The target is the putative beta-lactamase-inhibitor-like PepSY-like domain-containing protein from Bacteroidales.

Target sequence: MKKLFALFIGLAALQTVACADDKPIALKDLPAAAQQFLKQYFPDVKATYAKVDNDLWGKNYDVLMADGSSVEFDKNGNWTDVSCKASQVPAAVIPQAIRNHVAQQHPDQRIVSIDRDSKDYEVKLSNGVELKFDLKFNLIGFDD

Starting minibinder sequence: NSEKREERKREIEILRESIPNIEEAIANYEEKRKNADPSDEEELKELDQIIAMLRQFLEKLKKQRARLVRELKELEQ

Backbone model:
């Protein structure tokens, strides 16, 4: 568990270096669903920069918000990562069951990052705790 | 070729818009930081974190713009 989380932190740092050759795109060229997501859940924060990674298996999009928050989307504009390290992820983005678990088990913590894929959700709390839920929202991992 | 040159020009133009938008965000948060209550340590930490993150992104984009400009010059020779 701890080695996996350290790997994720290392991958993020490596991804930042690897992204030196990222392809910038205009905000209007984001998928329509991504633009709608930003308007709905980040109505008071402007998007400042976007990029795309194009490969044969699909595209993904990364957006930097004016408050330092970032959102990643898949090729269809469905969010895959929402990171709000200086604030918190908007509650409406987070599945109710995950919010309830955090409110009950970690009542003084904010959710500052959530990512999802075809297998699970991963959530990072303001104190550095990381939680992993399956798609039925059962807690399947914990790393402090 | 002309397709690569047009792509680089488009990317540079996007960065020319994005960089000032990030600079404006930094300036707005720096003003908030200047006016923040010095006893509110949590607010100061959050503002400093936002400014630091935005400055890191800004530096990365400025380097990318410089690289794209060099690549465009090479393609035009």
């Amino acid at each position: 568990m701890k080695k996996l989380f350290a790997l994720f932190i290392g991958l993020a740092a490596l991804q930042t270096v690897a992204c030196a050759d990222d392809k910038p795109i205009a905000l209007k060229d984001l998928p329509a669903a991504a633009q709608q997501f930003l308007k709905q859940y980040f109505p008071d924060v402007k998007a400042t920069y976007a990029k795309v990674d194009n490969d044969l298996w699909g595209k993904n999009y990364d957006v930097l918000m004016a408050d330092g928050s970032s959102v990643e989307f898949d090729k269809n504009g469905n969010w895959t990562d929402v990171s709000c390290k200086a604030s918190q992820v908007p509650a409406a983005v987070i599945p109710q069951a995950i919010r309830n678990h955090v409110a009950q088990q970690h009542p003084d913590q904010r959710i500052v990052s959530i990512d999802r894929d075809s297998k699970d959700y991963e959530v990072k709390l303001s104190n550095g705790v990381e939680l992993k839920f399956d798609l039925k929202f059962n807690l399947i991992g914990f790393d402090d | 070729n002309s397709e690569k040159r047009e792509e680089r020009k488009r990317e540079i133009e996007i960065l020319r818009e994005s960089i000032p938008n990030i600079e404006e965000a930094i300036a707005n948060y720096e003003e908030k930081r200047k006016n923040a209550d010095p006893s509110d340590e949590e607010e100061l930490k959050e503002l400093d974190q936002i400014i630091a993150m935005l400055r890191q992104f800004l530096e990365k984009l400025k380097k990318q713009r410089a690289r794209l400009v060099r690549e465009l010059k090479e393609l035009e020779q």

All structures and effects on binding described here are computed predictions, and none has been measured.

The first variant changes the starting binder by E46R, in helix 2, where the glutamate only grazes the target's A86 and R110. The change is predicted to stabilize the complex, and this variant becomes the parent sequence. The arginine rests against target A86, and binder Q49 gains a hydrogen bond to the backbone of target K85. A closer fit to this loop may outweigh the salt bridges lost from binder E42 and K60 to target R110 and D22.

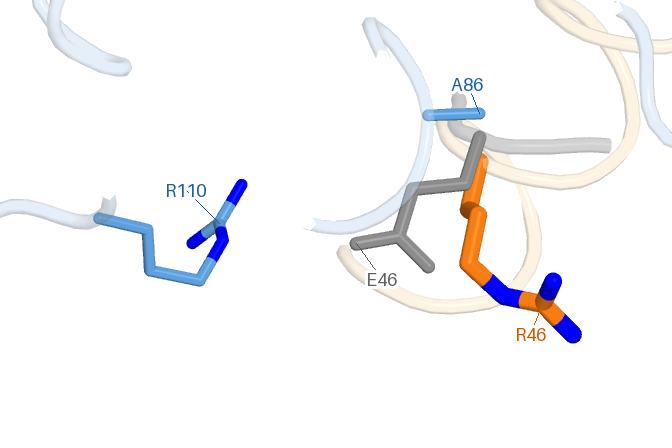
E46R beside target A86 and R110, with the old side chain in gray, the new one in orange and target residues in blue. The close-ups each come from a single predicted structure, whose polar contacts are dashed; some don't hold up in repeat predictions, and the text doesn't count them.

Next come L15W, Q49F and F57L. In the parent sequence, L15 lies against target P24 and Y49, Q49 engages target K85 and A86, and F57 contacts target Y49 and L64. Together the changes are predicted to destabilize the complex severely, and they are dropped. No reliable pose emerges, so contacts cannot explain the result, although the larger rings at 15 and 49 may be hard to accommodate.

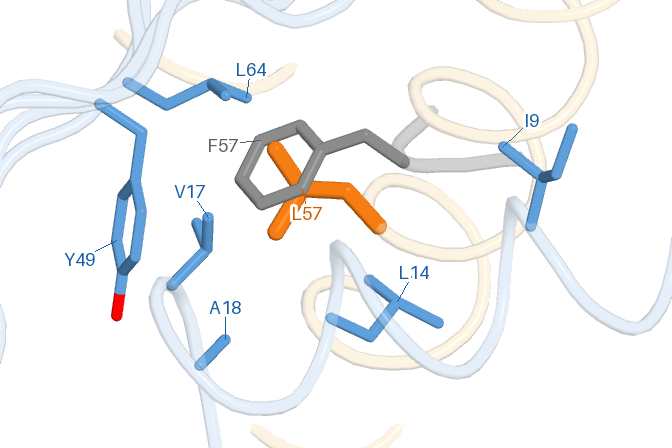
F57L with target I9, L14, V17, A18, Y49 and L64.

A25L enlarges a helix 1 alanine that sits against target A66. Strong destabilization of the complex is predicted, so the alanine stays. The leucine meets target D67 and G68 in a shifted pose, with binder L15 leaving target Y49 and binder Q49 leaving target K85 and A86. The helix probably runs too close to the target here to admit much more than a methyl group.

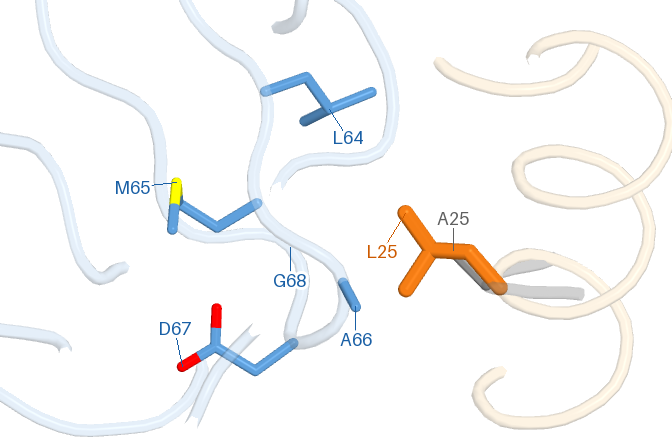
A25L near target L64, M65, A66, D67 and G68, with the old binder overlaid on the new pose.

Y29F removes the hydroxyl from a helix 1 tyrosine that leans on target D67. This is predicted to destabilize the complex and is not kept. The ring still reaches target D67, but binder I22 loses contact with target L64, and binder Q49 loses its hydrogen bond. A ring with a polar group may suit the neighboring carboxylate better than a purely hydrophobic one.

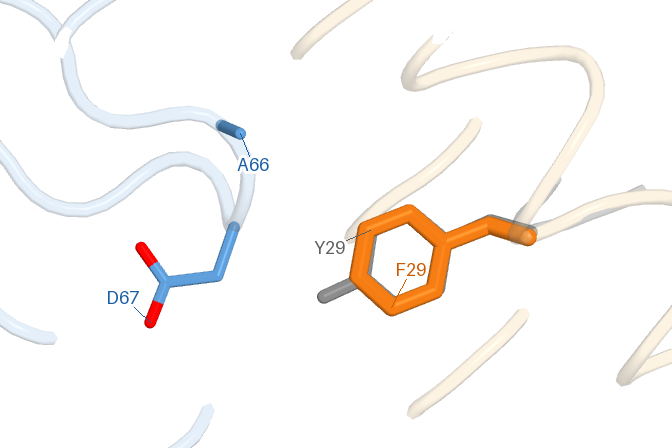
Y29F next to target A66 and D67.

E11D, L15Q and Y29L all fall in helix 1, where E11 touches target P24, L15 touches target P24 and Y49, and Y29 touches target D67. The combination is predicted to destabilize the complex greatly and is set aside. The aspartate adds a salt bridge to target K23 and the new leucine still meets target D67, but the glutamine makes only faint contact and the pose shifts. Losing hydrophobic cover over target P24 and Y49 is a plausible cause, though the change at 29 may share the blame.

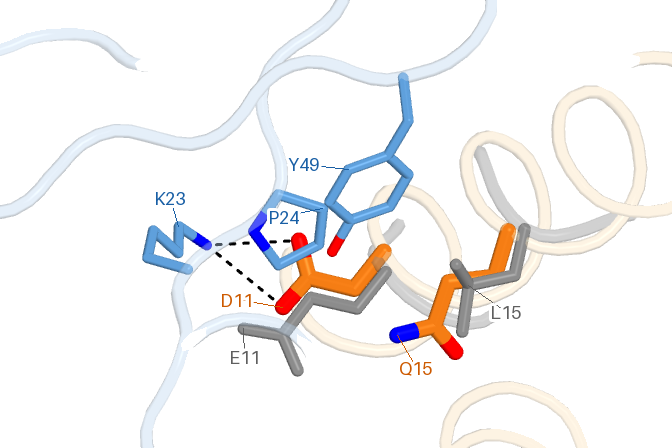
E11D and L15Q with target K23, P24 and Y49.

Another variant combines E11A, L54E and F57L, at residues that contact target P24, target A66, and target Y49 and L64, respectively. The predicted stability of the complex is about the same, and the parent sequence stands. The alanine still touches target P24, and the leucine keeps target L64. The glutamate stays against target A66 while hydrogen bonding to the backbone of target G68. Each replacement seems to preserve enough packing, although gains and losses could be cancelling.

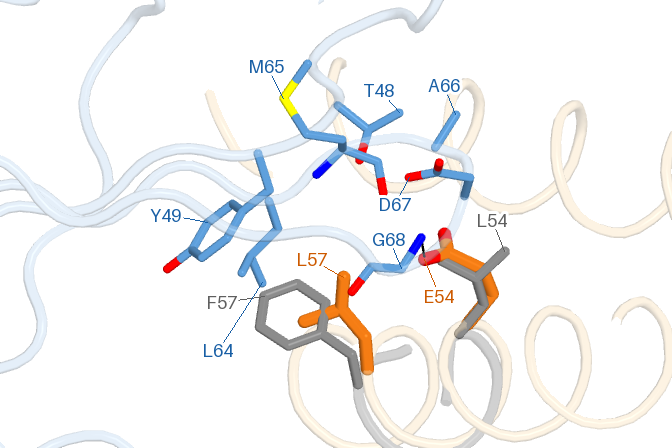
L54E and F57L facing target T48, Y49 and L64 through G68.

E11D is then tried alone, shortening the binder glutamate beside target P24. It is predicted to neither stabilize nor destabilize the complex appreciably and is not adopted. The aspartate maintains that contact, while the hydrogen bond from binder Q49 disappears at no evident cost. This points to L15Q, Y29L or both as the trouble in the earlier combination.

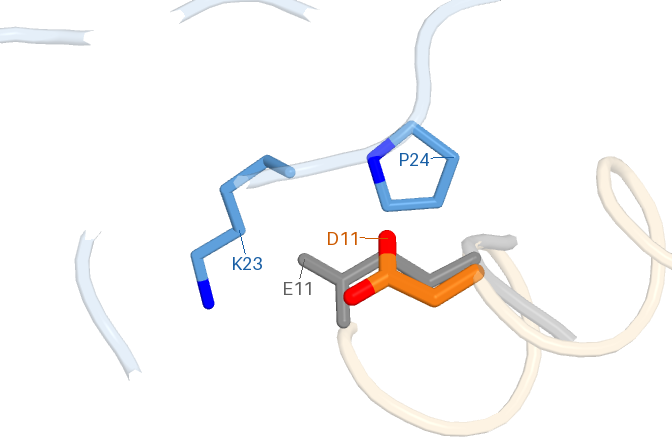
E11D alongside target K23 and P24.

N21D, Q56T and Q64M alter lightly engaged binder residues: N21 brushes target T48, Q56 has no lasting partner, and Q64 skims target D22, P24 and Y49. Predicted stability hardly moves, so the parent sequence is retained. The aspartate forms a salt bridge with target K46 and settles against target T48, while the methionine meets target P24. Why these added contacts bring no net benefit is unclear.

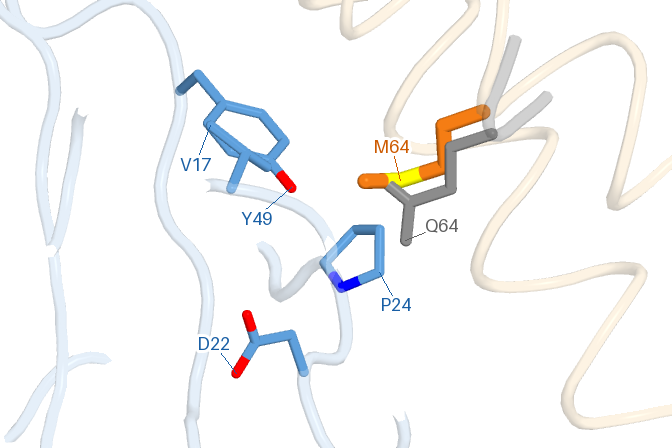
Q64M among target V17, D22, P24 and Y49.

E7R, Y29D and F57L replace a glutamate paired with target K23, the tyrosine on target D67, and the phenylalanine on target Y49 and L64. The variant is predicted to destabilize the complex sharply and is discarded. The leucine holds both contacts, but the salt bridge is gone, the aspartate leaves target D67, and binder S18 loses its hydrogen bond to the backbone of target T48. Repulsion is a likely contributor, since both new charges replace residues that faced a target charge of that same sign.

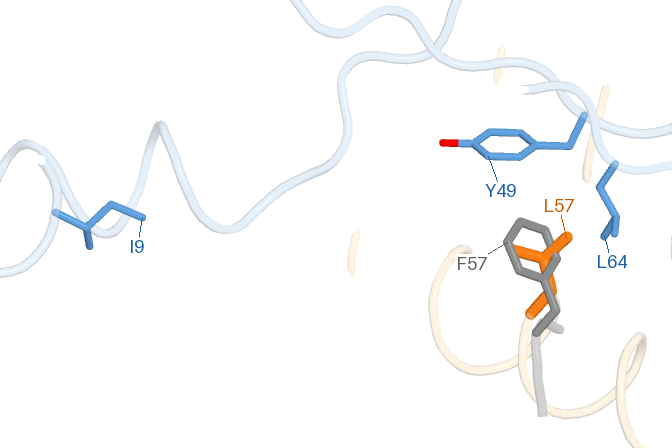
F57L with target I9, Y49 and L64.

E7D keeps the charge but shortens the binder side chain that pairs with target K23. The complex is predicted to be about as stable as before, and the change is not carried forward. The aspartate scarcely reaches the lysine, which suggests that this salt bridge contributes little.

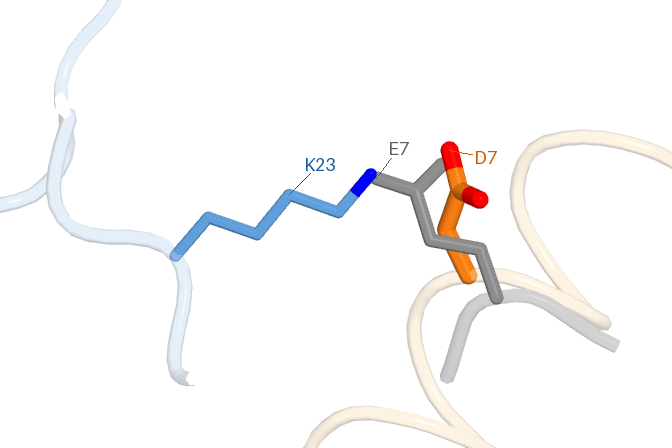
E7D near target K23.

I22Y, F57W and L61G rework a hydrophobic cluster spanning both helices. Binder I22 contacts target T48 and L64, F57 contacts target Y49 and L64, and L61 contacts target Y49. These changes are predicted to destabilize the complex and are left behind. The tyrosine lies on target T48 and Y49 and the tryptophan on target L64 and G68, but the glycine has no steady partner and binder S18 loses its hydrogen bond. The larger rings may displace the serine, and glycine may weaken helix 2.

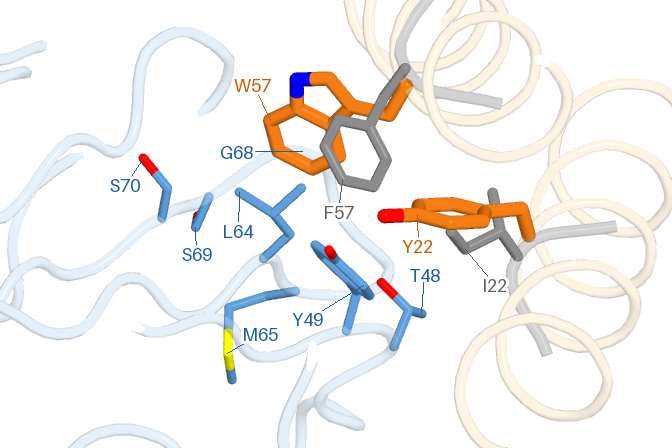
F57W and I22Y with target T48, Y49, L64, M65, G68, S69 and S70.

Q49P replaces the helix 2 glutamine that bonds to the backbone of target K85 and rests on target A86. The prediction is a destabilized complex, so the glutamine remains. Proline makes no persistent contact, and binder I50 and L54 lose their hold on target D67 and A66. Lacking a backbone amide hydrogen, proline probably distorts the helix that carries these neighbors.

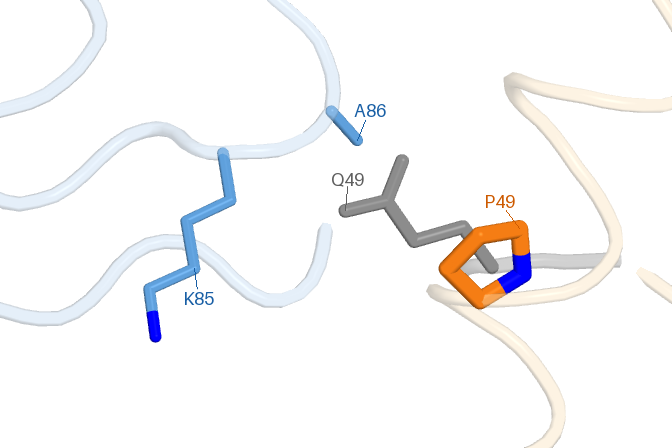
Q49P beside target K85 and A86.

I14A, Q49G and K60D change an isoleucine on target P24 and I25, the same glutamine, and a lysine just within reach of target L14. Stability is predicted to be essentially unchanged, and the parent sequence stays. The alanine keeps both partners, the aspartate remains marginal, and the glycine lets go of the target loop. Binder N21 and E24 gain polar contacts with target K46, which may compensate. The glutamine's contacts thus appear dispensable here, supporting a backbone explanation for Q49P.

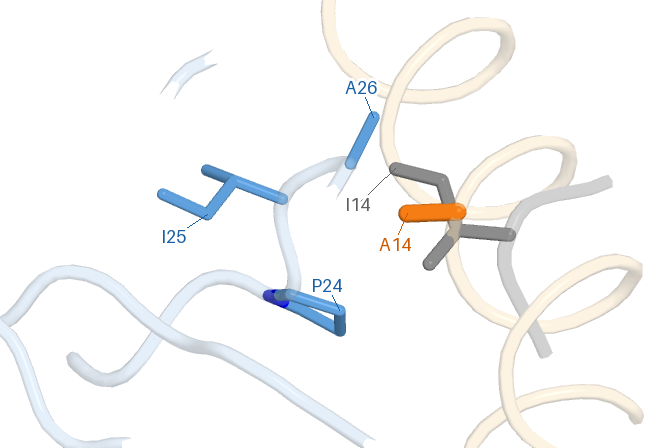
I14A with target P24, I25 and A26.

N21D returns with Y29H and M53I. In the parent sequence, N21 is in slight contact with target T48, Y29 rests on target D67, and M53 lies against target G68 and K85. The set is predicted to stabilize the complex and joins E46R in the new parent sequence. The aspartate pairs with target K46 and contacts target T48, the histidine only grazes target A66 and D67, and the isoleucine keeps target G68. Binder L54 also gains target L64, and binder R67 forms a salt bridge with the target's own D21. Better charge pairing and repacking may both help, but no single change can be credited, especially as N21D made the same contacts in a neutral variant.

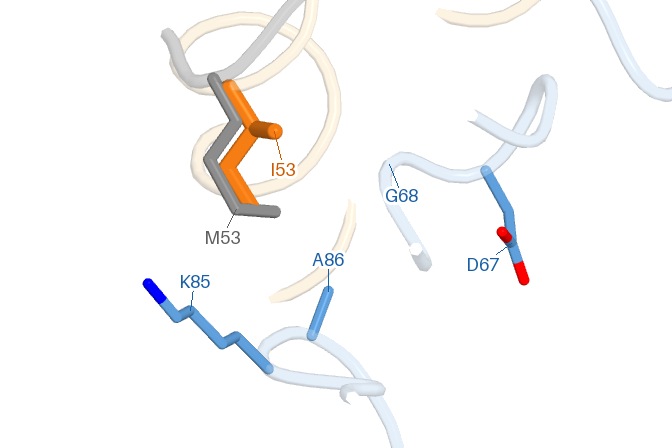
M53I near target D67, G68, K85 and A86.

R16E reverses the charge of a helix 1 residue with no regular target partner. No real effect on stability is predicted, and the arginine is retained. The glutamate also stays clear of the target, which probably explains the tolerance, and the salt bridge from binder R67 lapses without apparent penalty.

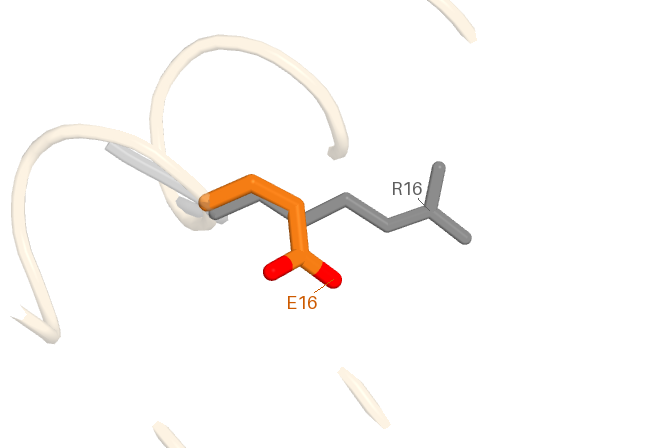
R16E, with no target residue close enough to be drawn.

L15T, D21Y and L54T replace the binder's leucine on target P24 and Y49, its aspartate on target K46 and T48, and its leucine on target L64, A66 and G68. They are predicted to destabilize the complex strongly and are rejected. Both threonines retain only glancing contact, and the tyrosine keeps target T48 without the salt bridge. Short, polar, beta-branched residues probably cover these surfaces poorly, though their effect cannot be separated from the lost charge pair.

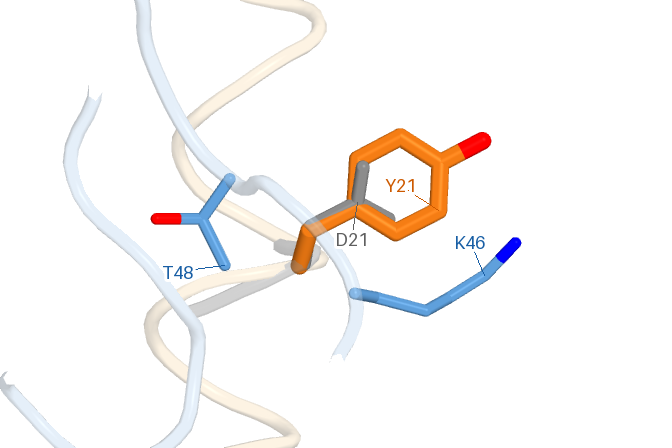
Binder D21Y with target K46 and T48.

The best design overall carries N21D, Y29H, E46R and M53I, and is predicted to form a far more stable complex than the starting binder.

Final sequence: NSEKREERKREIEILRESIPDIEEAIANHEEKRKNADPSDEEELKRLDQIIAILRQFLEKLKKQRARLVRELKELEQ

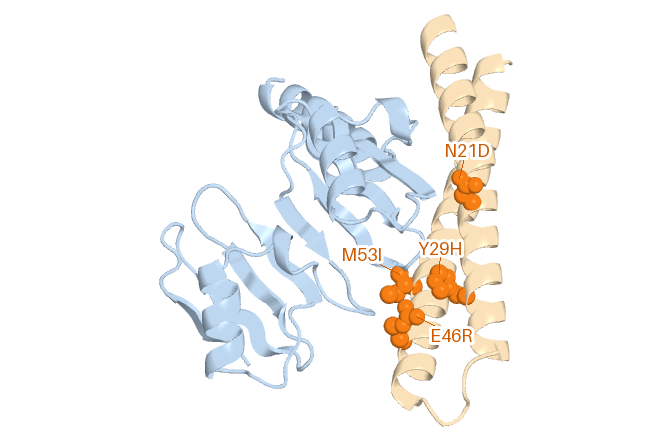
The whole final complex, with the target in pale blue, the binder in pale orange and side chains that differ from the start as orange spheres.

For this target, the predictions favor a pair of helices that lay hydrophobic side chains over target P24, Y49, L64 and A66, through binder L15, I22, A25, L54, F57 and L61. Position 25 should stay small. Leucine is the safest choice at 15, since every variant replacing it is predicted to be much less stable, although each carries other changes. In combinations, alanine is tolerated at binder 11 and 14, leucine at 57 and glutamate at 54.

Around this core, the predictions favor keeping binder S18 bonded to the backbone of target T48 and placing arginine at binder 46 against target A86, the only change that helps when tried alone. Aspartate at binder 21 facing target K46, histidine at 29 and isoleucine at 53 are favored as a set, and a polar ring seems to suit position 29 near target D67. They argue against bulk at binder 25, phenylalanine at 29 and proline at 49. Less certainly, because the evidence comes from combined changes, they disfavor like charges facing target K23 or D67, threonine at binder 54, and larger rings at binder 22 and 57 together with glycine at 61.